Student: The target is a TRCF domain-containing protein from bacteria, and the binder is an antibody Fv with a heavy chain (HC) and a light chain (LC).
Target sequence: VQRDKSECLINLRVDAYIPETYIADGPGRIEAYKRIAAIQTPEDAADVLDELIDRYGDPPPSVSDLVNVSLARVQA
Starting binder: VH: EVQLVESGGGLVQPDGSLRLSCAVSGYSINSVNLFNWIRQTPGKGLEWVASVFLRDYPHYNPSVKGRITISRDGSKNTFYLQMNSLRAEDTAVYYCAKGGGPYVRDRLGVWGQGTLVTVSS VL: DIQLTQSPSSLSASVGDRVTITCRASKSLYHRNRNYLNWYQQKPGRAPKLLIYAASNLQSGVPSRFSGSGSGTDFTLTISSLQPEDFATYYCQQDVDFSLTFGQGTKVEIK

Here is the predicted structure of the unmutated complex.
């Protein structure tokens, strides 16, 4: 019943997404993905998160992780 | 019900080092999008010291940059403030605080009780 | 850094009085349809308590006699009918960016 270490590490990355339970509207979800992909600075990331909160409420961890991944790519 | 408890304060000599802890209960620090250290000098005055955005994006008050590091340990659900090269003006009550509401940068709705740091010769 | 200047530094008022405290920012706190200005109450020996967020939103559990107004650089905290438990120091705070700053505080004393 011992899990593989590589499987655990992979699971940490595959949970970065926008679930339909957070944004049910397909066009809205696509727009959110586009805004997240355009993040260049930590301030951009905070603006995107605050706007999502205004429209859809507190984001689940998967959305926060998606923002973090996008920011990490450009800050590297 | 989220609680923050600071510890690690005390008396320290000038140019010394000290690590403060902020233990979080009732909430996972992996879900905290913005975490803050705020200090208050004896008598009055609130001053922001440091924050960490998401997991890895720290920001520091210019007055402490280079001497202070914010970090975390997810296995202990704890945030840390490492303070080096301490000076008399670093004497303060140190609070940890996080947003209590929906917005990342909106408010400090949840605070710890504070821990006193005294820097004296 | 954005400086926040509160007025007055202290005041004395009677129970039942209307109290206003102002906070002026050196730079606009308006960003993406939000004013990033918060108000806190602090009693001796205690951590600050959030009263108002985003300039005018009342925090859950805070009495309705507290209200906030203003936009841009000029903000006001109002206590419509001062109560004995409102004897405290009040702070404004901005978080328009990651460089948080606080006002110097306004001490409210009861005559």
């Amino acid at each position: 019943v011992q899990r593989d270490k590589s499987e655990c590490l992979i699971n940490l990355r595959v949970d970065a997404y926008i679930p339909e339970t957070y944004i049910a509207d397909g066009p809205g979800r696509i727009e959110a993905y586009k805004r997240i992909a355009a993040i260049q600075t930590p301030e951009d990331a905070a603006d995107v998160l605050d706007e999502l909160i205004d429209r859809y409420g507190d984001p689940p961890p998967s959305v926060s992780d998606l923002v973090n991944v996008s920011l990490a790519r450009v800050q590297a | 019900e989220v609680q923050l408890v600071e510890s690690g304060g005390g008396l320290v000599q000038p140019d010394g080092s000290l690590r403060l802890s902020c233990a979080v209960s009732g909430y996972s620090i992996n879900s905290v999008n913005l975490f803050n250290w705020i200090r208050q000098t004896p008598g009055k005055g609130l001053e922001w010291v440091a924050s960490v955005f998401l997991r890895d994006y720290p920001h520091y008050n210019p007055s402490v940059k280079g001497r202070i590091t914010i970090s975390r340990d997810g296995s202990k659900n704890t945030f840390y403030l490492q303070m080096n090269s301490l000076r008399a003006e670093d004497t303060a009550v140190y609070y940890c605080a996080k947003g209590g509401g929906p917005y990342v940068r909106d408010r400090l709705g949840v605070w710890g009780q504070g821990t006193l740091v005294t820097v004296s010769s | 850094d954005i400086q926040l200047t509160q007025s007055p530094s202290s005041l004395s008022a009677s129970v039942g009085d209307r109290v206003t405290i102002t906070c002026r920012a050196s730079k606009s706190l308006y960003h993406r349809n939000r004013n990033y200005l918060n108000w806190y109450q602090q009693k001796p020996g205690r951590a600050p308590k959030l009263l108002i967020y985003a300039a005018s939103n009342l925090q859950s559990g805070v009495p309705s006699r507290f209200s906030g107004s203003g936009s841009g650089t000029d903000f006001t905290l109002t206590i419509s009918s001062l109560q004995p438990e409102d004897f405290a120091t009040y702070y404004c705070q901005q978080d328009v960016d990651f460089s948080l700053t606080f006002g110097q505080g306004t001490k409210v004393e009861i005559k």
Residues are numbered straight along each chain as shown. What does the binder face?

Tutor: Mostly helices. The target offers a greasy patch (Pro42, Ala45, Ala46, Leu49), a run of acids (Asp47, Asp50, Glu51, Asp54), and a second patch around Val67, Asn68 and Leu71. The binder's HC loops cover most of this, and LC loops reach the acids and the Pro42 end. Structures and outcomes here are all computed, not measured, so read every binding effect as a prediction from a model.

Student: The first round puts proline in place of HC Arg105, in CDR-H3. How does it fare?

Tutor: Predicted binding is sharply reduced, so the starting design stays the reference. Arg105 forms salt bridges with the target's Asp47 and Asp50 and lies against Ala46. The model finds no dependable placement for the proline variant. A likely reason is that proline has no charge to offer those acids.

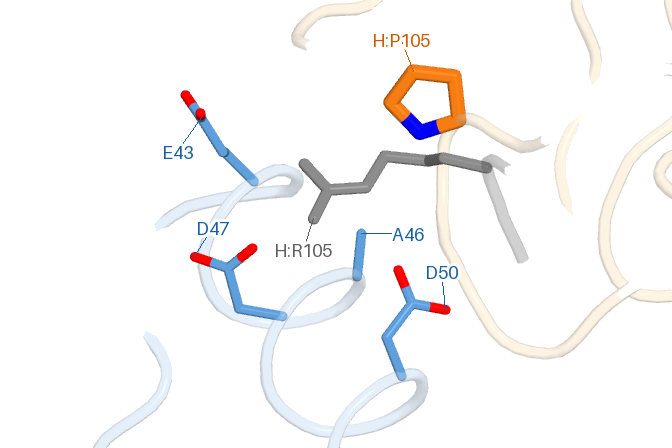
Proline in place of HC Arg105, laid onto the earlier design's pose, with the old side chain gray, the new one orange, and target residues Glu43, Ala46, Asp47 and Asp50 blue. Only one of the repeated predictions is pictured each time, with dashes for its possible hydrogen bonds; the text counts only contacts that most of the models share.

Student: Now two swaps together: phenylalanine in place of HC Leu54, in CDR-H2, and arginine in place of HC Tyr103, in CDR-H3.

Tutor: Predicted binding is improved, and both swaps carry forward into the new reference. Leu54 touches Val67 and Asn68; Phe54 keeps both and reaches Leu49. Tyr103 has a hydrogen bond to Asp54, while Arg103 makes salt bridges with Asp50 and Asp54 and also bonds to the backbone of Asp50. Added positive charge beside acids probably helps, but this round can't divide the credit.

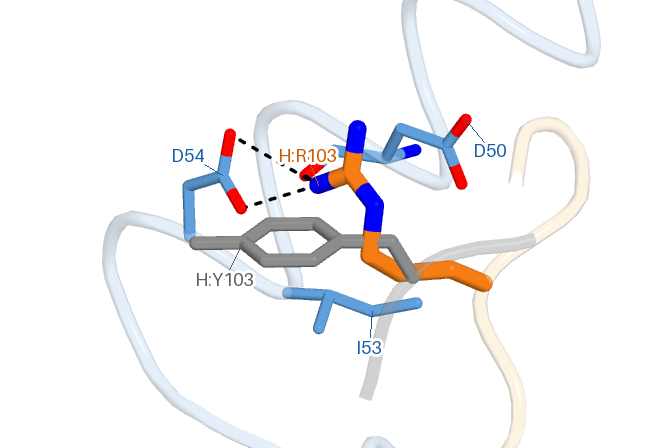
Arginine in place of HC Tyr103, with target residues Asp50, Ile53 and Asp54.

Student: What about aspartate in place of HC Val104, also in CDR-H3?

Tutor: That leaves predicted binding sharply reduced, and the reference stands. Val104 rests against Ala46, and its backbone hydrogen-bonds to Asp50. The aspartate variant gets no dependable pose. Presumably a negative side chain is unwelcome so close to the target's own acids.

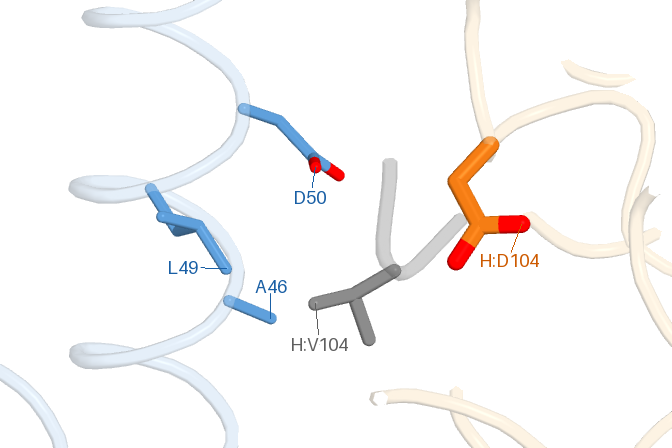
Aspartate in place of HC Val104, laid onto the earlier design's pose, with target residues Ala46, Leu49 and Asp50.

Student: Next, leucine in place of HC His59, towards the end of CDR-H2.

Tutor: Predicted binding is essentially unchanged, so the swap is not carried forward. His59 only grazes Pro42, whereas Leu59 sits firmly against it. Nearby, HC Arg55 gains a hydrogen bond to Ser64, but HC Pro102 loses Asp58. The contacts don't show clearly why the gains fail to count.

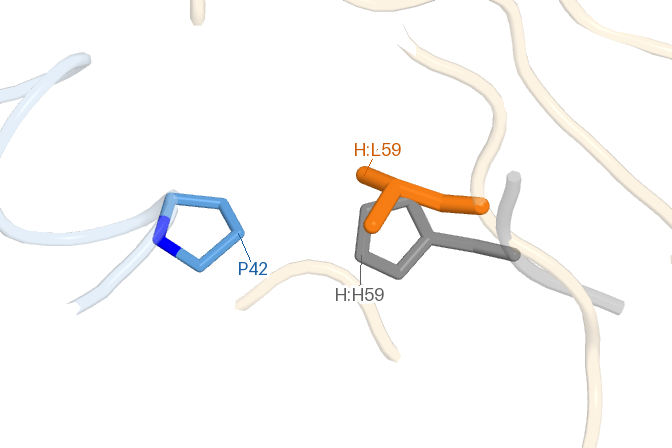
Leucine in place of HC His59, with target residue Pro42.

Student: This round pairs tryptophan in place of HC Tyr57, in CDR-H2, with asparagine in place of HC Val104.

Tutor: Together they sharply reduce predicted binding; the reference is kept. Tyr57 lies against Leu71 and Gln75 and hydrogen-bonds to the backbone of Ala72. Neither new residue is placed dependably. Tryptophan is bulkier and lacks tyrosine's hydroxyl, and asparagine is polar where valine meets Ala46. Either could be at fault.

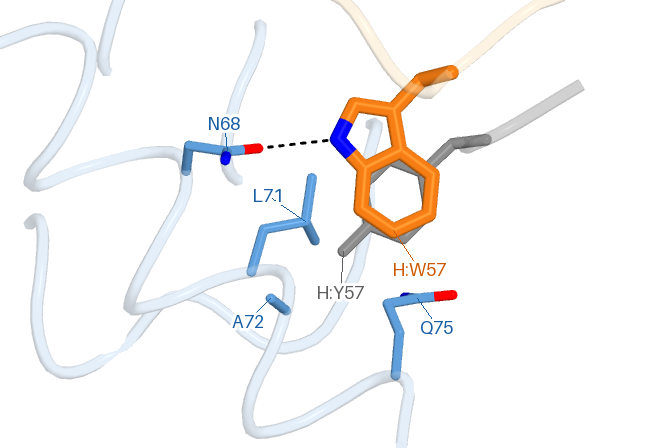
Tryptophan in place of HC Tyr57, with target residues Asn68, Leu71, Ala72 and Gln75.

Student: Turning to the light chain, consider arginine in place of LC His31, in CDR-L1.

Tutor: Predicted binding is reduced, and histidine stays. His31 touches Asp47 and hydrogen-bonds to it. Arg31 makes a salt bridge there instead, but neighbouring LC Arg32 loses its own salt bridge with Asp47. The two arginines may be competing for one acid, so the new charge buys little.

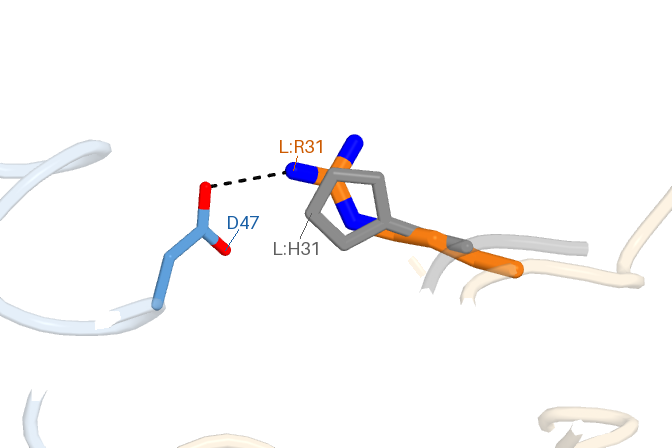
Arginine in place of LC His31, with target residue Asp47.

Student: Back in CDR-H3, alanine replaces HC Pro102 and asparagine replaces HC Arg103.

Tutor: The pair gives reduced predicted binding, so neither is kept. Pro102 touches Ile53, Asp58 and Pro59; Ala102 keeps only Pro59. Asn103 just grazes Asp50 and Ile53, without arginine's salt bridges. HC Phe53 also loses Pro42, Ala45 and Ala46. Smaller, uncharged side chains plausibly hold this area less well, though the blame is shared.

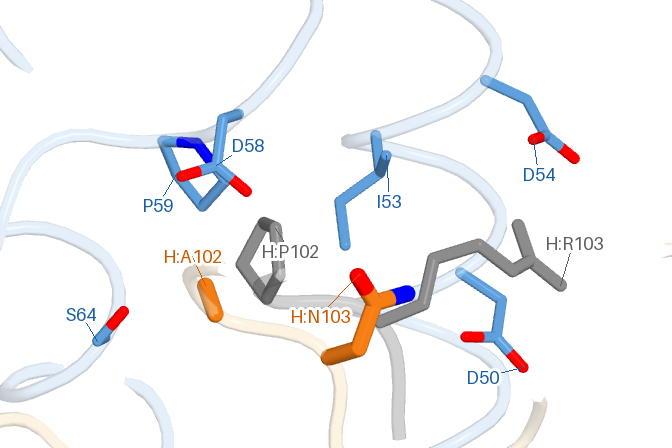
Alanine in place of HC Pro102 and asparagine in place of HC Arg103, with target residues Asp50, Ile53, Asp54, Asp58, Pro59 and Ser64.

Student: Here histidine goes in place of HC Tyr57, and tryptophan in place of LC Arg32, in CDR-L1.

Tutor: Predicted binding falls sharply, and the reference is untouched. Arg32 makes salt bridges with Asp47 and Glu51, despite sitting near the target's like-charged Arg35. Tryptophan can't replace that charge, which may be part of the trouble. Tyr57's contacts are at stake too, and with neither new residue placed dependably, the two effects can't be separated.

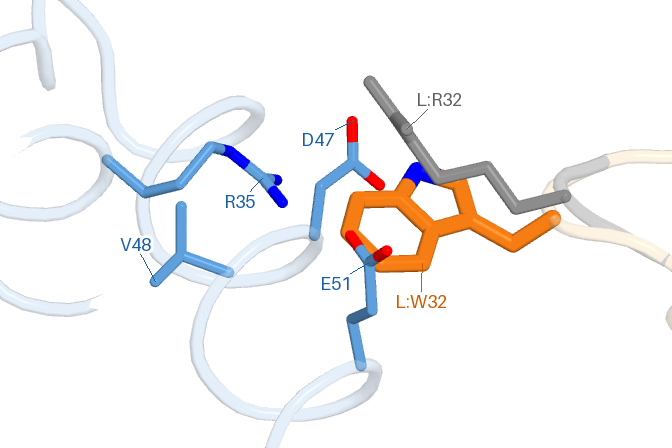
Tryptophan in place of LC Arg32, laid onto the earlier design's pose, with target residues Arg35, Asp47, Val48 and Glu51.

Student: Another CDR-H3 pair: tyrosine in place of HC Pro102, and glycine in place of HC Arg105.

Tutor: Again predicted binding is sharply reduced, and both are dropped. In the reference, Arg105 has a salt bridge with Asp47, and its backbone hydrogen-bonds to Asp50. Glycine has no side chain to meet Asp47, a probable cost that fits the proline result at this position. Tyrosine's share is unknown, since the model places neither residue dependably.

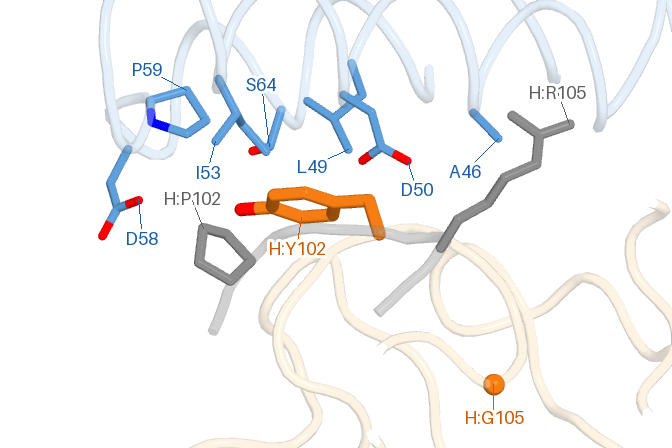
Tyrosine in place of HC Pro102 and glycine in place of HC Arg105, laid onto the earlier design's pose, with target residues Ala46, Leu49, Asp50, Ile53, Asp58, Pro59 and Ser64.

Student: Tyrosine in place of HC Phe54, combined with asparagine in place of LC Arg32?

Tutor: Reduced predicted binding, so the reference holds. Tyr54 gives up Leu49 and Val67 for Ala45 and Leu71, keeps Asn68, and gains a hydrogen bond to the backbone of Ala46. Asn32 retains only a hydrogen bond to Glu51. Losing the positive charge that pairs with Asp47 and Glu51 likely hurts, but the tyrosine may contribute.

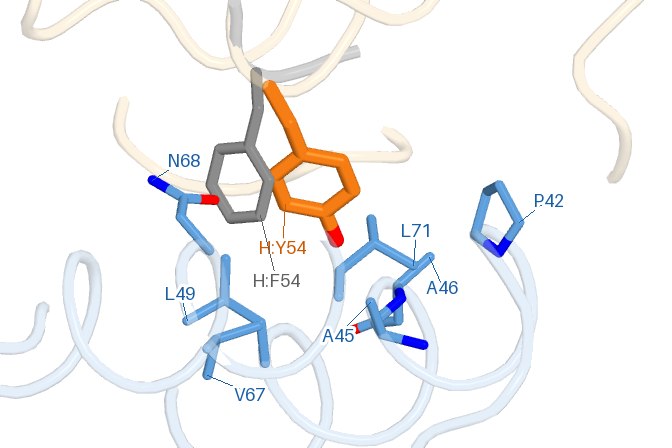
Tyrosine in place of HC Phe54, with target residues Pro42, Ala45, Ala46, Leu49, Val67, Asn68 and Leu71.

Student: Now proline in place of HC Phe53, in CDR-H2, with serine in place of HC Arg103.

Tutor: Predicted binding is reduced here as well, and neither swap stays. Phe53 covers Pro42, Ala45, Ala46 and Leu71, while Pro53 has no lasting contact with the target. Ser103 keeps a hydrogen bond to Asp50 but no salt bridge. The whole pose shifts, with HC Phe54 sliding onto Pro42, Ala45 and Leu71. Losing a large aromatic and a charge together is a reasonable explanation.

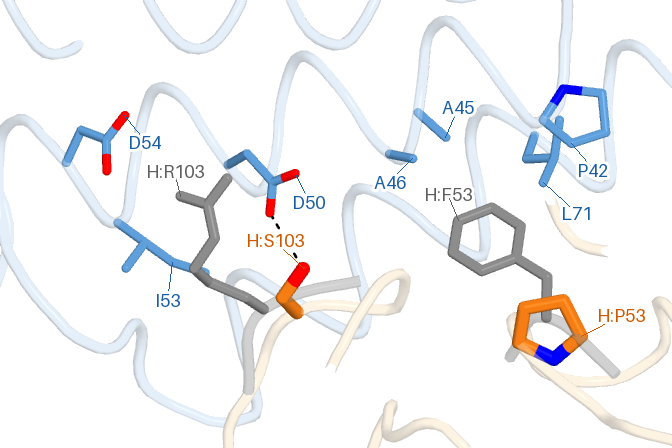
Serine in place of HC Arg103 and proline in place of HC Phe53, with target residues Pro42, Ala45, Ala46, Asp50, Ile53, Asp54 and Leu71.

Student: This one moves to CDR-H1: tyrosine in place of HC Val32.

Tutor: Predicted binding is improved, and Tyr32 joins the reference. Val32 makes no lasting contact with the target; Tyr32 lies against Leu49, Ile53 and Pro59. HC Phe53 also picks up Leu49, and HC Phe54 picks up Ser64. As the only swap, it earns the credit, probably because a large aromatic can cover greasy surface that valine doesn't reach.

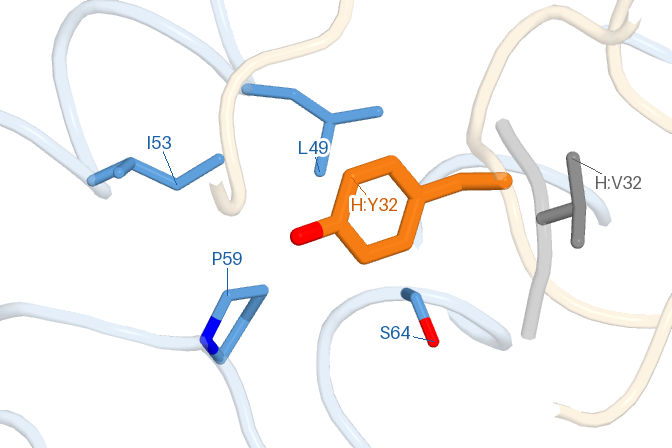
Tyrosine in place of HC Val32, with the old binder laid onto the new pose and target residues Leu49, Ile53, Pro59 and Ser64.

Student: Two swaps on different chains: leucine in place of HC Pro102, and serine in place of LC Asp97, in CDR-L3.

Tutor: Predicted binding is improved, and both enter the reference. The contacts don't explain it, however. Pro102 and Leu102 touch the same target residues, Ile53 and Asp58, and neither Asp97 nor Ser97 has a lasting contact. The credit stays with the pair.

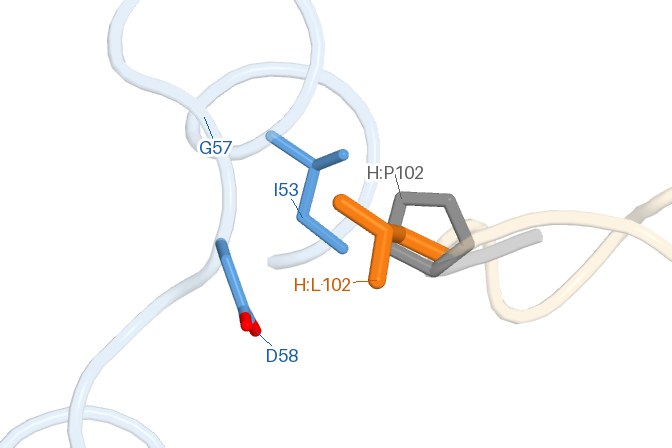
Leucine in place of HC Pro102, with target residues Ile53, Gly57 and Asp58.

Student: What if leucine replaces HC Phe54 while isoleucine replaces HC Val104?

Tutor: Predicted binding is reduced, and the reference remains. Leu54 merely grazes its neighbours, where Phe54 sits well against Leu49, Ser64, Val67 and Asn68. Ile104 keeps valine's contacts, including the backbone hydrogen bond to Asp50. HC Tyr32 loses Leu49 and Ile53. The smaller, non-aromatic leucine is the likelier culprit, though isoleucine isn't cleared.

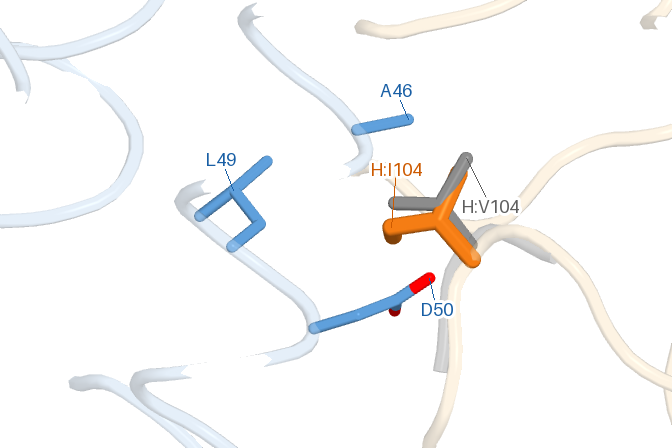
Isoleucine in place of HC Val104, with target residues Ala46, Leu49 and Asp50.

Student: Tryptophan in place of HC Phe53, together with tyrosine in place of HC Arg103.

Tutor: The result is sharply reduced predicted binding, and both are rejected. Trp53 holds Ala45 and Leu49 but loses Pro42 and Ala46. Tyr103 has a hydrogen bond to Asp54 in place of arginine's salt bridges with Asp50 and Asp54. HC Tyr32 also loses Leu49 and Ile53. Tryptophan's extra bulk may fit poorly, and the lost charge may add to the harm.

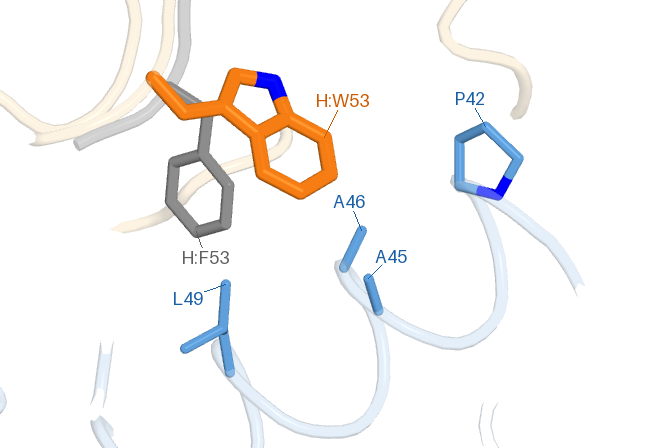
Tryptophan in place of HC Phe53, with the old binder laid onto the new pose and target residues Pro42, Ala45, Ala46 and Leu49.

Student: Threonine in place of HC Phe53, and arginine in place of HC Val104?

Tutor: Predicted binding is sharply reduced, so the reference stands. Phe53 covers Pro42, Ala45, Ala46 and Leu49, and Val104 touches Ala46 and Leu49. Threonine is small and arginine is charged, so both probably suit that greasy patch badly. The model offers no dependable placement for either.

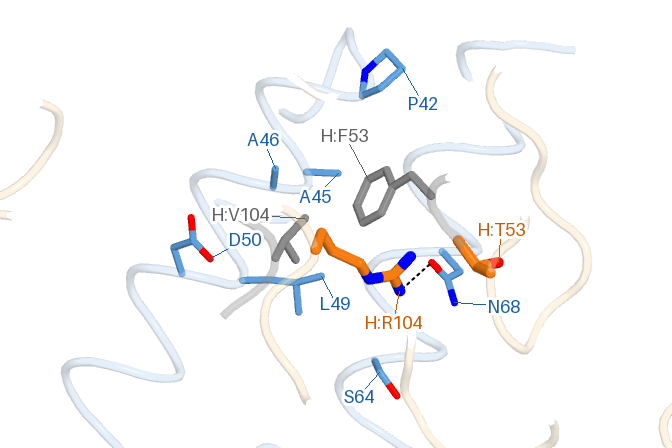
Arginine in place of HC Val104 and threonine in place of HC Phe53, with target residues Pro42, Ala45, Ala46, Leu49, Asp50, Ser64 and Asn68.

Student: Leucine in place of HC Phe54, this time with tyrosine in place of HC Arg103.

Tutor: Together they leave predicted binding sharply reduced; neither is adopted. Leu54 keeps only Asn68 of phenylalanine's contacts, and Tyr103 again lacks the salt bridges. HC Arg55 gains one with Asp65, but LC Arg32 loses its own with Asp47. Less aromatic cover plus less charge pairing is a plausible cause.

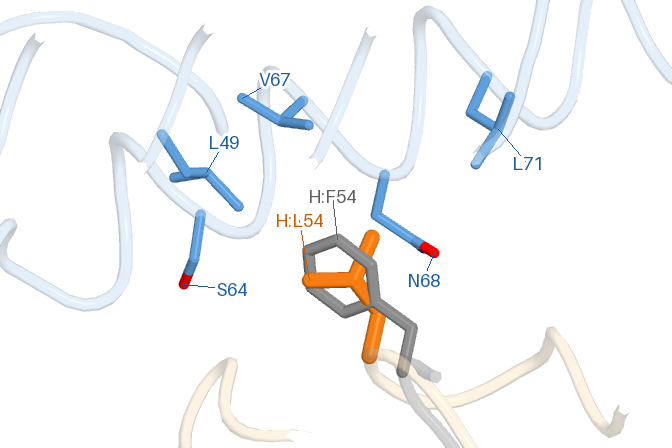
Leucine in place of HC Phe54, with target residues Leu49, Ser64, Val67, Asn68 and Leu71.

Student: And tyrosine in place of HC Arg103 on its own?

Tutor: Predicted binding is reduced, and arginine stays. Tyr103 touches Asp50, Ile53 and Asp54 and hydrogen-bonds to Asp54, but the salt bridges with Asp50 and Asp54 are gone, as is LC Arg32's with Asp47. Charge pairing seems to matter more here than extra contact. The drop is smaller than when tyrosine came with Trp53 or Leu54, which suggests those swaps do harm of their own.

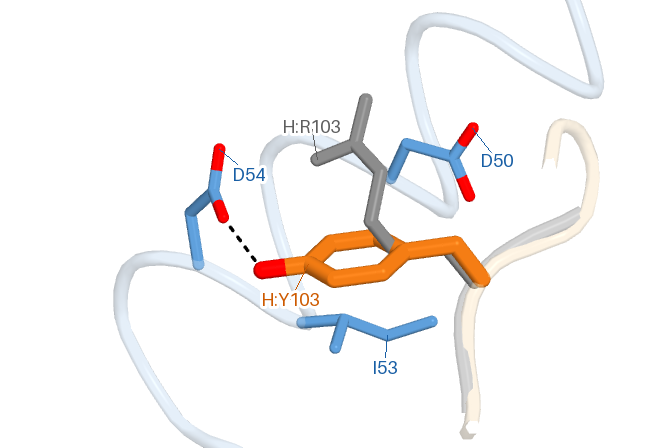
Tyrosine in place of HC Arg103, with target residues Asp50, Ile53 and Asp54.

Student: So which design finishes as the best?

Tutor: The reference with HC Tyr32, Phe54, Leu102 and Arg103, plus LC Ser97. Its predicted binding is greatly improved over the starting design.
Final binder: VH: EVQLVESGGGLVQPDGSLRLSCAVSGYSINSYNLFNWIRQTPGKGLEWVASVFFRDYPHYNPSVKGRITISRDGSKNTFYLQMNSLRAEDTAVYYCAKGGGLRVRDRLGVWGQGTLVTVSS VL: DIQLTQSPSSLSASVGDRVTITCRASKSLYHRNRNYLNWYQQKPGRAPKLLIYAASNLQSGVPSRFSGSGSGTDFTLTISSLQPEDFATYYCQQDVSFSLTFGQGTKVEIK

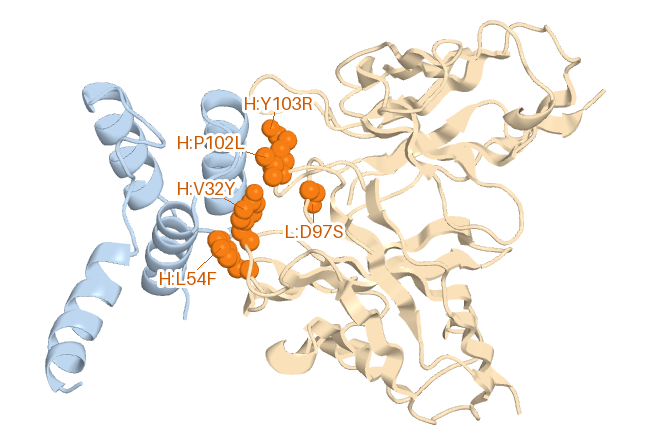
The whole final complex, target pale blue and binder pale orange, with the side chains that differ from the start as orange spheres.

Student: What does this target want from a binder?

Tutor: The predictions favor large aromatics over the greasy surface and arginines facing the acids. Tyrosine at HC 32 is the clearest gain, because it was tested alone. Phenylalanine is favored at HC 53 over proline, tryptophan or threonine, and at HC 54 over leucine or tyrosine, though those alternatives always came with a second swap. Tyrosine at HC 57 looks worth keeping, with the same doubt.

For charge, they favor arginine at HC 103, where tyrosine alone does worse, and at HC 105, where proline alone does much worse. Arginine at LC 32 also looks valuable, but was only replaced in pairs. Adding another beside it, at LC 31, does not help.

At HC 104, valine is favored: aspartate alone is sharply worse, and asparagine, arginine and isoleucine all sit in losing pairs. HC 59 tolerates leucine. Leucine at HC 102 is favored only jointly with serine at LC 97, for reasons the contacts don't reveal.

What to avoid, then, is an acid facing the target's acids, the loss of a well-paired arginine, and small or polar side chains where an aromatic covers the greasy patch.